Side-chain swaps in a minibinder for a single-strand DNA-binding protein

The target is the single-strand DNA-binding protein from Dermacoccaceae: MTTTPPPDTLVHCNEVHLIGVVRAEPEVRTLPSGDEIVALRVAVERAAADRRSARSPRSDLFDVTCFSAATRRTGRSLADGDLVELRGAMRRNVRRGPGGVTSRMDLEARTLSRRSPRRSAG

The starting binder is: DEEERREIRRKLRSLRRWAKRQGRKAAKNPEERRKYEELEREIERAEKGGPSKEDYLRLLKKFIRILGAMGSWSPEEERLAQIDLRRFLEENQ

This is the structural model for those sequences.
């Protein structure tokens, strides 16, 4: 009986793939450098197997940040209700304040695509 | 080379404005305000010299350190500064 597992060649991985609906209008933010980013919120429905009741649709709302030229351009063109597909990485931001340590999860988009029809010139 | 210097100077000027704004928010904390004022002076000196990418990186890291360590709580500003740092490193490795 052979018991040799495959060689362990795994590297660390931080990859997220989401398909969901934009909530609220995208926001442009400025960095200390003066460069701009685009902030999105994307709602993703949970699989039916993860819902407790058919009456209570369940979604998770994710904060998504776009900082490449391509993802910023796409992000600025989006609106509330648009269906999008993105791939990215999770980032944890840790803050130390008077009340102690808190953290916030953020999703950095590496790719961002509109999957709903375009509305206007944008 | 001179175009790069101009771009870095622009970034430094923007960072100096951010430091000034945070110093004003720290009005009730003299030690924190003094740290931001010192940072502003360092940034101005770099702007006037021949600033490099390393100057911006160093000064941005110092800004982030002051934001996180001095008891001032500015979660959005800290988040944006961390994004700036990550982007700068990725673009200028």
């Amino acid at each position: 009986m052979t018991t040799t597992p495959p060689p362990d060649t795994l590297v660390h991985c931080n990859e997220v793939h989401l398909i969901g609906v934009v909530r609220a209008e995208p926001e442009v933010r400025t960095l200390p450098s003066g460069d701009e980013i685009v902030a999105l919120r994307v709602a993703v429905e949970r699989a039916a197997a993860d819902r407790r009741s058919a009456r209570s649709p369940r979604s998770d709302l994710f904060d998504v940040t776009c900082f490449s030229a391509a993802t910023r351009r796409t992000g600025r063109s989006l609106a509330d209700g648009d269906l999008v597909e993105l791939r990215g990485a999770m980032r944890r931001n840790v803050r130390r304040g008077p009340g102690g340590v808190t953290s916030r999860m953020d999703l950095e988009a590496r790719t961002l695509s509109r999957r709903s029809p375009r509305r206007s010139a944008g | 080379d001179e175009e790069e210097r101009r771009e870095i100077r622009r970034k430094l000027r923007s960072l100096r404005r951010w430091a000034k704004r945070q110093g004003r928010k720290a009005a009730k904390n003299p030690e924190e305000r003094r740290k931001y004022e010192e940072l502003e002076r360092e940034i101005e000196r770099a702007e006037k010299g021949g600033p490099s990418k390393e100057d911006y990186l160093r000064l941005l890291k110092k800004f982030i350190r002051i934001l996180g360590a001095m008891g001032s709580w500015s979660p959005e500003e800290e988040r944006l500064a961390q994004i700036d740092l990550r982007r700068f490193l990725e673009e200028n490795q």

Every structure and outcome here is a computed prediction, untested by experiment.

1. Problem: Is the binder swap L80→I a gain or a loss for binding? Solution: Seemingly neither; the prediction is a wash. In helix 4, L80 rests against target L31, and isoleucine keeps that contact while adding target R29. Either hydrophobic shape appears to serve. The starting design remains the incumbent, the best so far and the basis for the next variant.

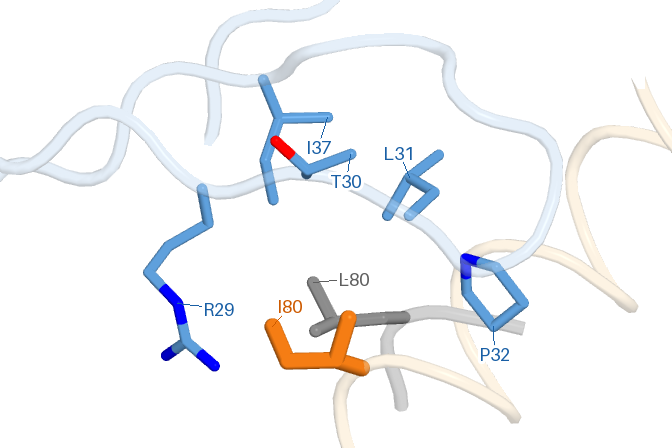
L80→I near target R29, L31 and P32, with the old side chain gray, the new one orange and target residues blue. Each close-up shows one of several predicted models, with close polar atoms joined by dashes; the description keeps to bonds found in a majority of the models.

2. Problem: With A81→N, would the binder hold the target more firmly? Solution: No, far less firmly, the model predicts. A81 in helix 4 only grazes target P32, and with asparagine the binder cannot be placed reliably. The larger, polar side chain may not fit there.

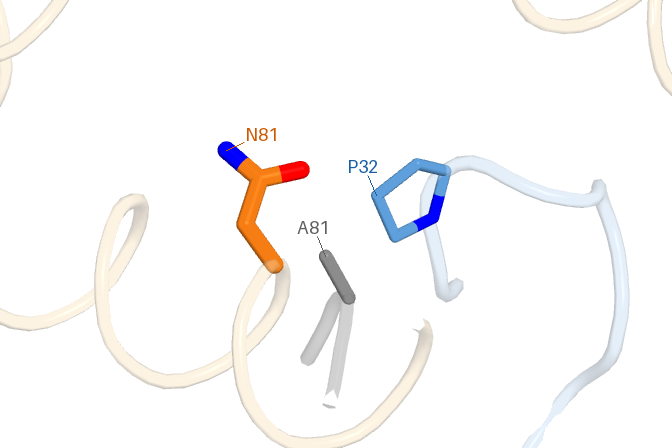
A81→N beside target P32.

3. Problem: Which direction does binding move with K11→S? Solution: Nowhere; predicted binding stays about flat. K11 in helix 1 touches target S33 and forms a salt bridge with target D35. Serine trades that bridge for a hydrogen bond to the S33 backbone, which may compensate.

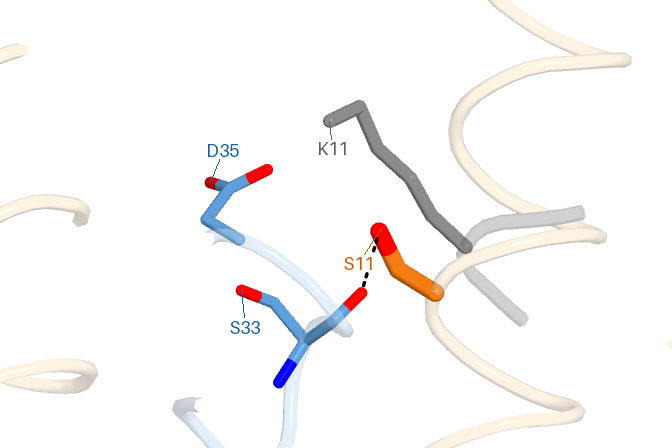
K11→S with target S33 and D35.

4. Problem: Is K11→R a good idea or a bad one? Solution: Neither, really; modelled binding holds steady. Arginine preserves the positive charge, the bridge to target D35 and the contact with target S33. The incumbent keeps its lysine.

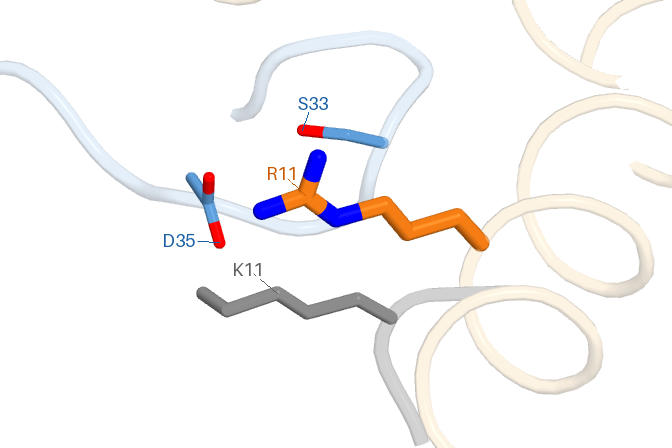
K11→R with target S33 and D35.

5. Problem: Would you call L60→M a gain or a loss? Solution: The prediction is about even. Both side chains reach from helix 3 to target P32, whose ring suits a nonpolar partner. Binder Y56 loses its hydrogen bond to the target S33 backbone, with no evident net cost.

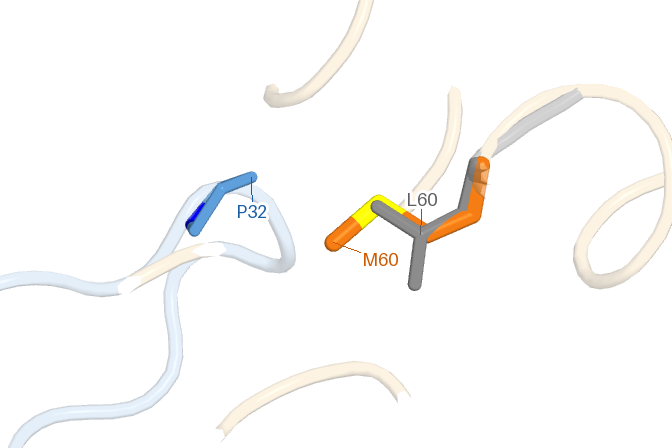
L60→M beside target P32, with the old binder laid onto the new pose.

6. Problem: Would L80→N give a firmer hold? Solution: No, the expected hold is weaker. Asparagine still meets target L31, and binder W18 and I83 gain contacts with target T30 and F67, respectively. The likely trouble is chemical: a polar amide gives up favorable contact with water to lie against a leucine side chain that offers no hydrogen bond.

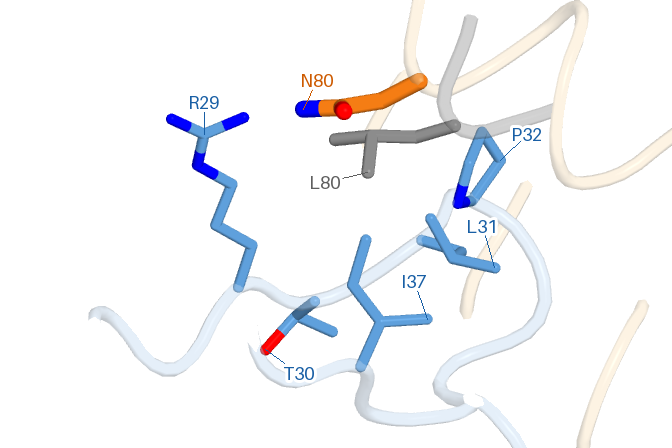
L80→N near target R29, L31 and P32.

7. Problem: Which way does D84→S move binding? Solution: Downward, by prediction. D84 in helix 4 lies along target L31, P32 and S33, hydrogen bonding to both the backbone and side chain of S33. Serine keeps only the backbone bond, while binder Y56 loses its own bond to S33 and binder L60 leaves P32. These losses apparently outweigh relief from the like charge of target D35.

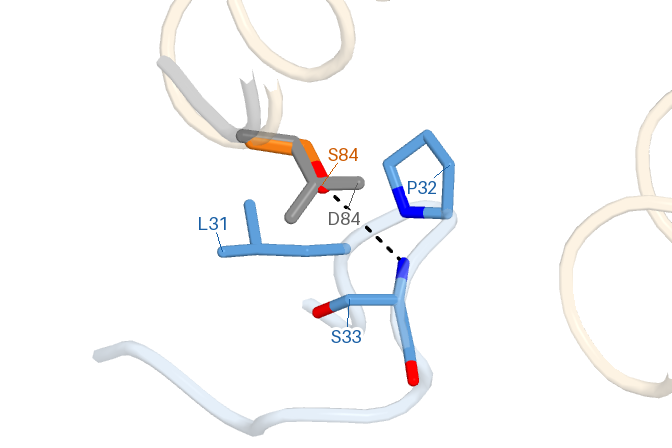
D84→S with target L31, P32 and S33, the old binder laid onto the new pose.

8. Problem: L80→K: good idea or bad? Solution: Bad; computed affinity drops. Where leucine sits against target L31, lysine only skims target T30, L31 and P32. A charged group probably suits this nonpolar spot poorly, and a new salt bridge from binder E90 to target R91 does not rescue the variant.

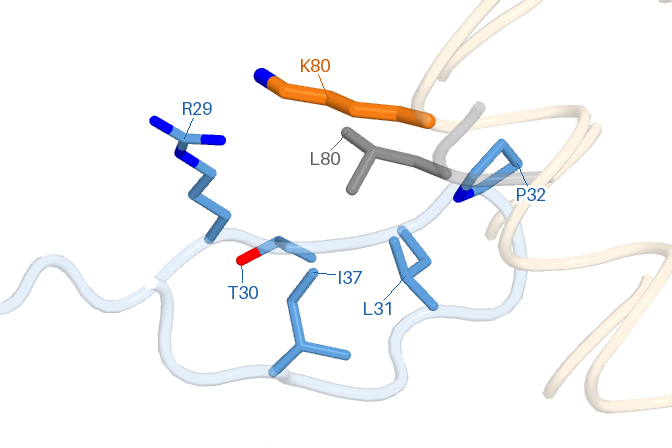
L80→K near target T30, L31 and P32.

9. Problem: Is D84→W a gain or a loss? Solution: A large predicted loss. The model finds no trustworthy bound arrangement, so there are no new contacts to read. Plausibly, the bulky ring both crowds the target's L31–S33 stretch and forfeits aspartate's hydrogen bonds.

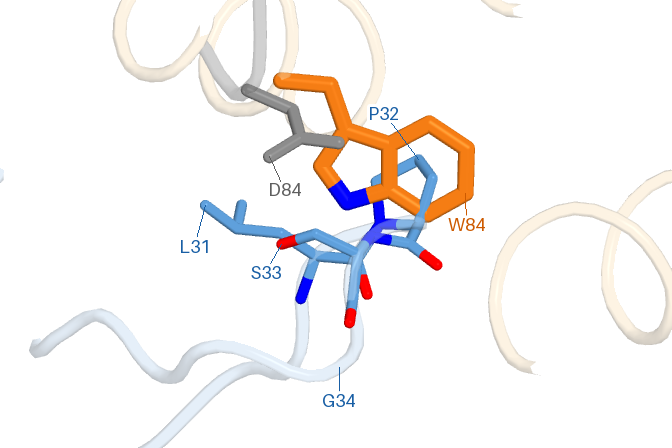
D84→W near target L31 through G34, with the variant laid onto the earlier design's pose.

10. Problem: Would the binder grip more firmly with L15→I? Solution: No, about as firmly as before, in the model. This helix 1 position bonds to target P32 backbone to backbone, and the bond survives. Isoleucine and binder F63 gain packing against P32, but binder L60 loses it and binder Y56 leaves target S33. The changes seem to cancel.

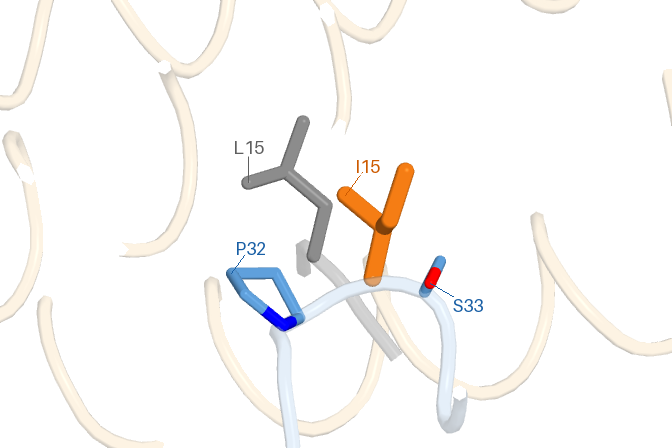
L15→I beside target P32 and S33.

11. Problem: Where does binding go with L80→V? Solution: Nowhere much, according to the prediction. Valine loosens the contact with target L31, merely brushing it and its neighbors, while binder E76 and I83 gain packing against target R29 and F67. Lysine touches just as lightly and fares worse, suggesting that nonpolar character matters more here than close packing.

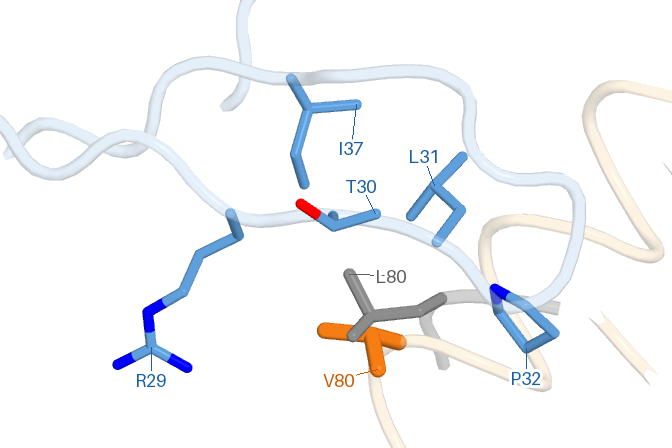
L80→V near target T30, L31 and P32.

12. Problem: Is Q82→Y a good move or a bad one? Solution: Neither; expected affinity holds steady. Glutamine in helix 4 hardly reaches target N93, whereas tyrosine leans on target V94. Binder R79 meanwhile stops packing against target R104, perhaps offsetting that contact. The starting design is still the incumbent.

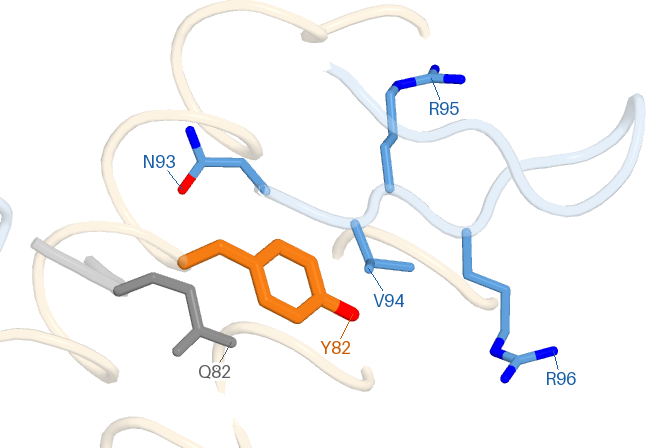
Q82→Y with target N93 through R96.

13. Problem: Does R79→E count as a gain or a loss? Solution: A predicted gain, and this variant becomes the incumbent. R79 in helix 4 hydrogen bonds to target T65 and pairs with target D106, but lies against the positive target R104. Glutamate instead forms salt bridges with target R95 and R104. Turning repulsion into attraction probably outweighs losing the old bonds and the bridge from binder E76 to target R29.

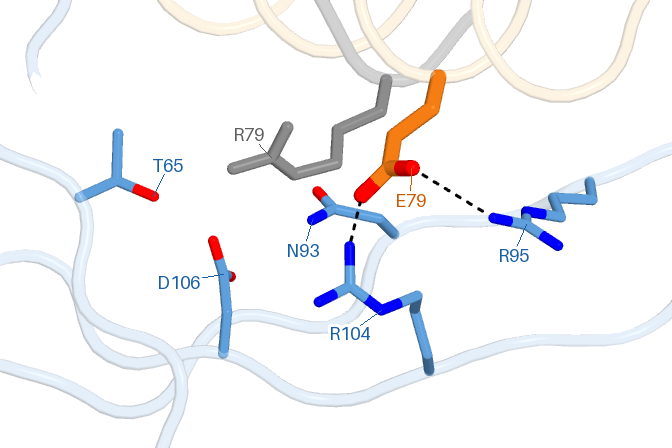
R79→E among target T65, R95, R104 and D106.

14. Problem: Would adding L15→K tighten the new incumbent's hold? Solution: No, the predicted hold is far weaker. Leucine's backbone bonds to target P32, but with lysine no dependable complex emerges. Since isoleucine is tolerated, a hydrophobic side chain may be needed to seat helix 1.

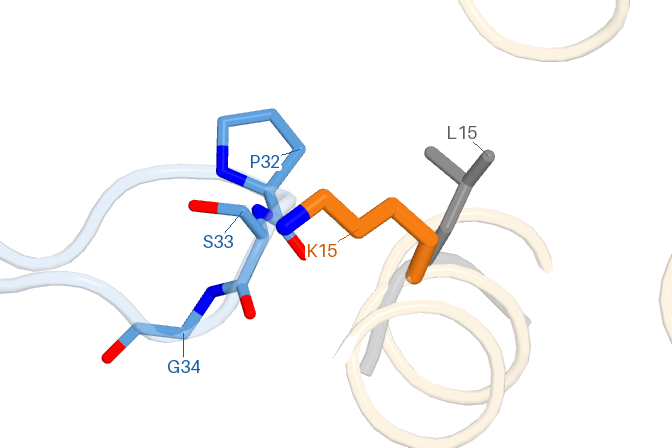
L15→K near target P32, S33 and G34, with the variant laid onto the earlier design's pose.

15. Problem: Which direction does binding take with E78→H? Solution: Upward, the model predicts, so this swap joins R79→E in the incumbent. Both residues, in helix 4, lie against target R95 and R96 and hydrogen bond to the R96 backbone, so their own contacts do not explain the gain. The benefit may be indirect: binder E79 and I83 now touch target N93, with E79 adding a hydrogen bond.

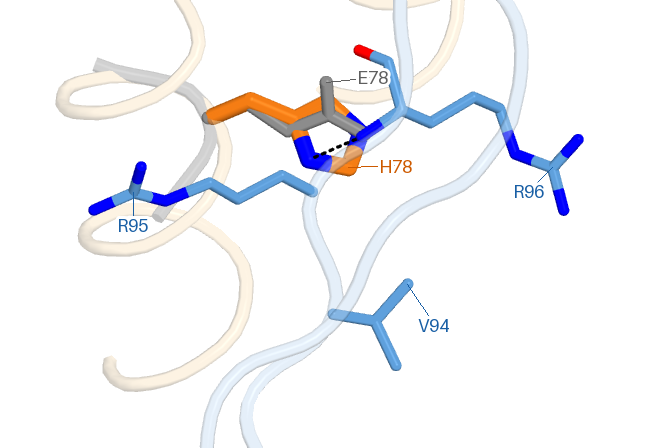
E78→H beside target V94, R95 and R96.

16. Problem: F88→W: good idea or bad for binding? Solution: Bad; modelled binding drops, and the incumbent stands. Neither ring makes a lasting target contact from this helix 4 position, so direct contacts offer no explanation. Binder I83 does lose target N93, hinting that the larger ring shifts the helix.

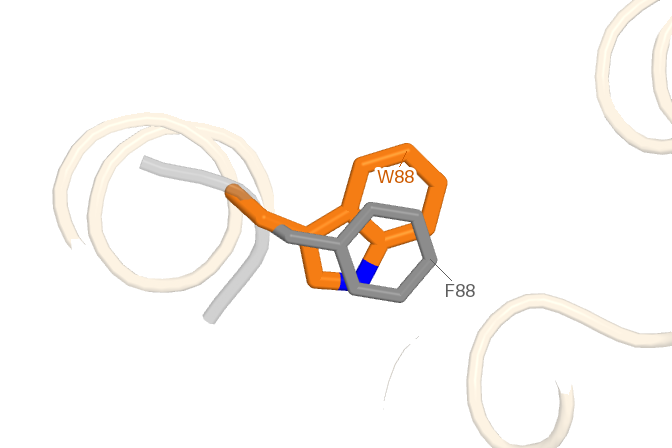
F88→W, with no target residue close enough to be drawn.

The best design carries R79→E and E78→H, and is predicted to bind far better than the start: DEEERREIRRKLRSLRRWAKRQGRKAAKNPEERRKYEELEREIERAEKGGPSKEDYLRLLKKFIRILGAMGSWSPEEHELAQIDLRRFLEENQ

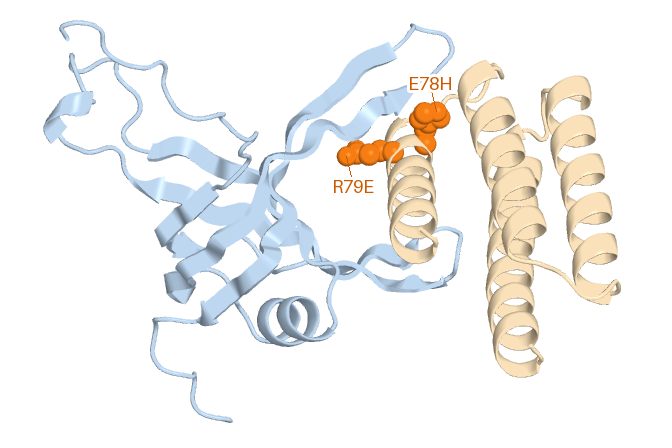
The final complex, with the target pale blue, the binder pale orange and the swapped side chains H78 and E79 as orange spheres.

The predictions favor a binder that engages two regions of this target. Around the target's L31–D35 stretch, binder W18, L60 and L80 supply nonpolar surfaces for L31 and P32, while binder S14, Y56, D84 and the L15 backbone supply hydrogen bonds. Among the residues tried, the model prefers aspartate at 84, small alanine at 81, and hydrophobic side chains at 15 (leucine or isoleucine) and 80 (leucine, isoleucine or valine). Position 60 also accepts methionine, and position 11 accepts lysine, arginine or serine.

Along the target's arginine-rich strands, the predictions favor a negative charge at binder position 79, facing target R95 and R104, and histidine at 78, against target R95 and R96. Binder I83 links the regions by touching target L31, F67 and N93. The predictions discourage polar or charged residues at 80, lysine at 15, asparagine at 81, serine or tryptophan at 84, and tryptophan at 88, even though that position makes no steady contact with the target.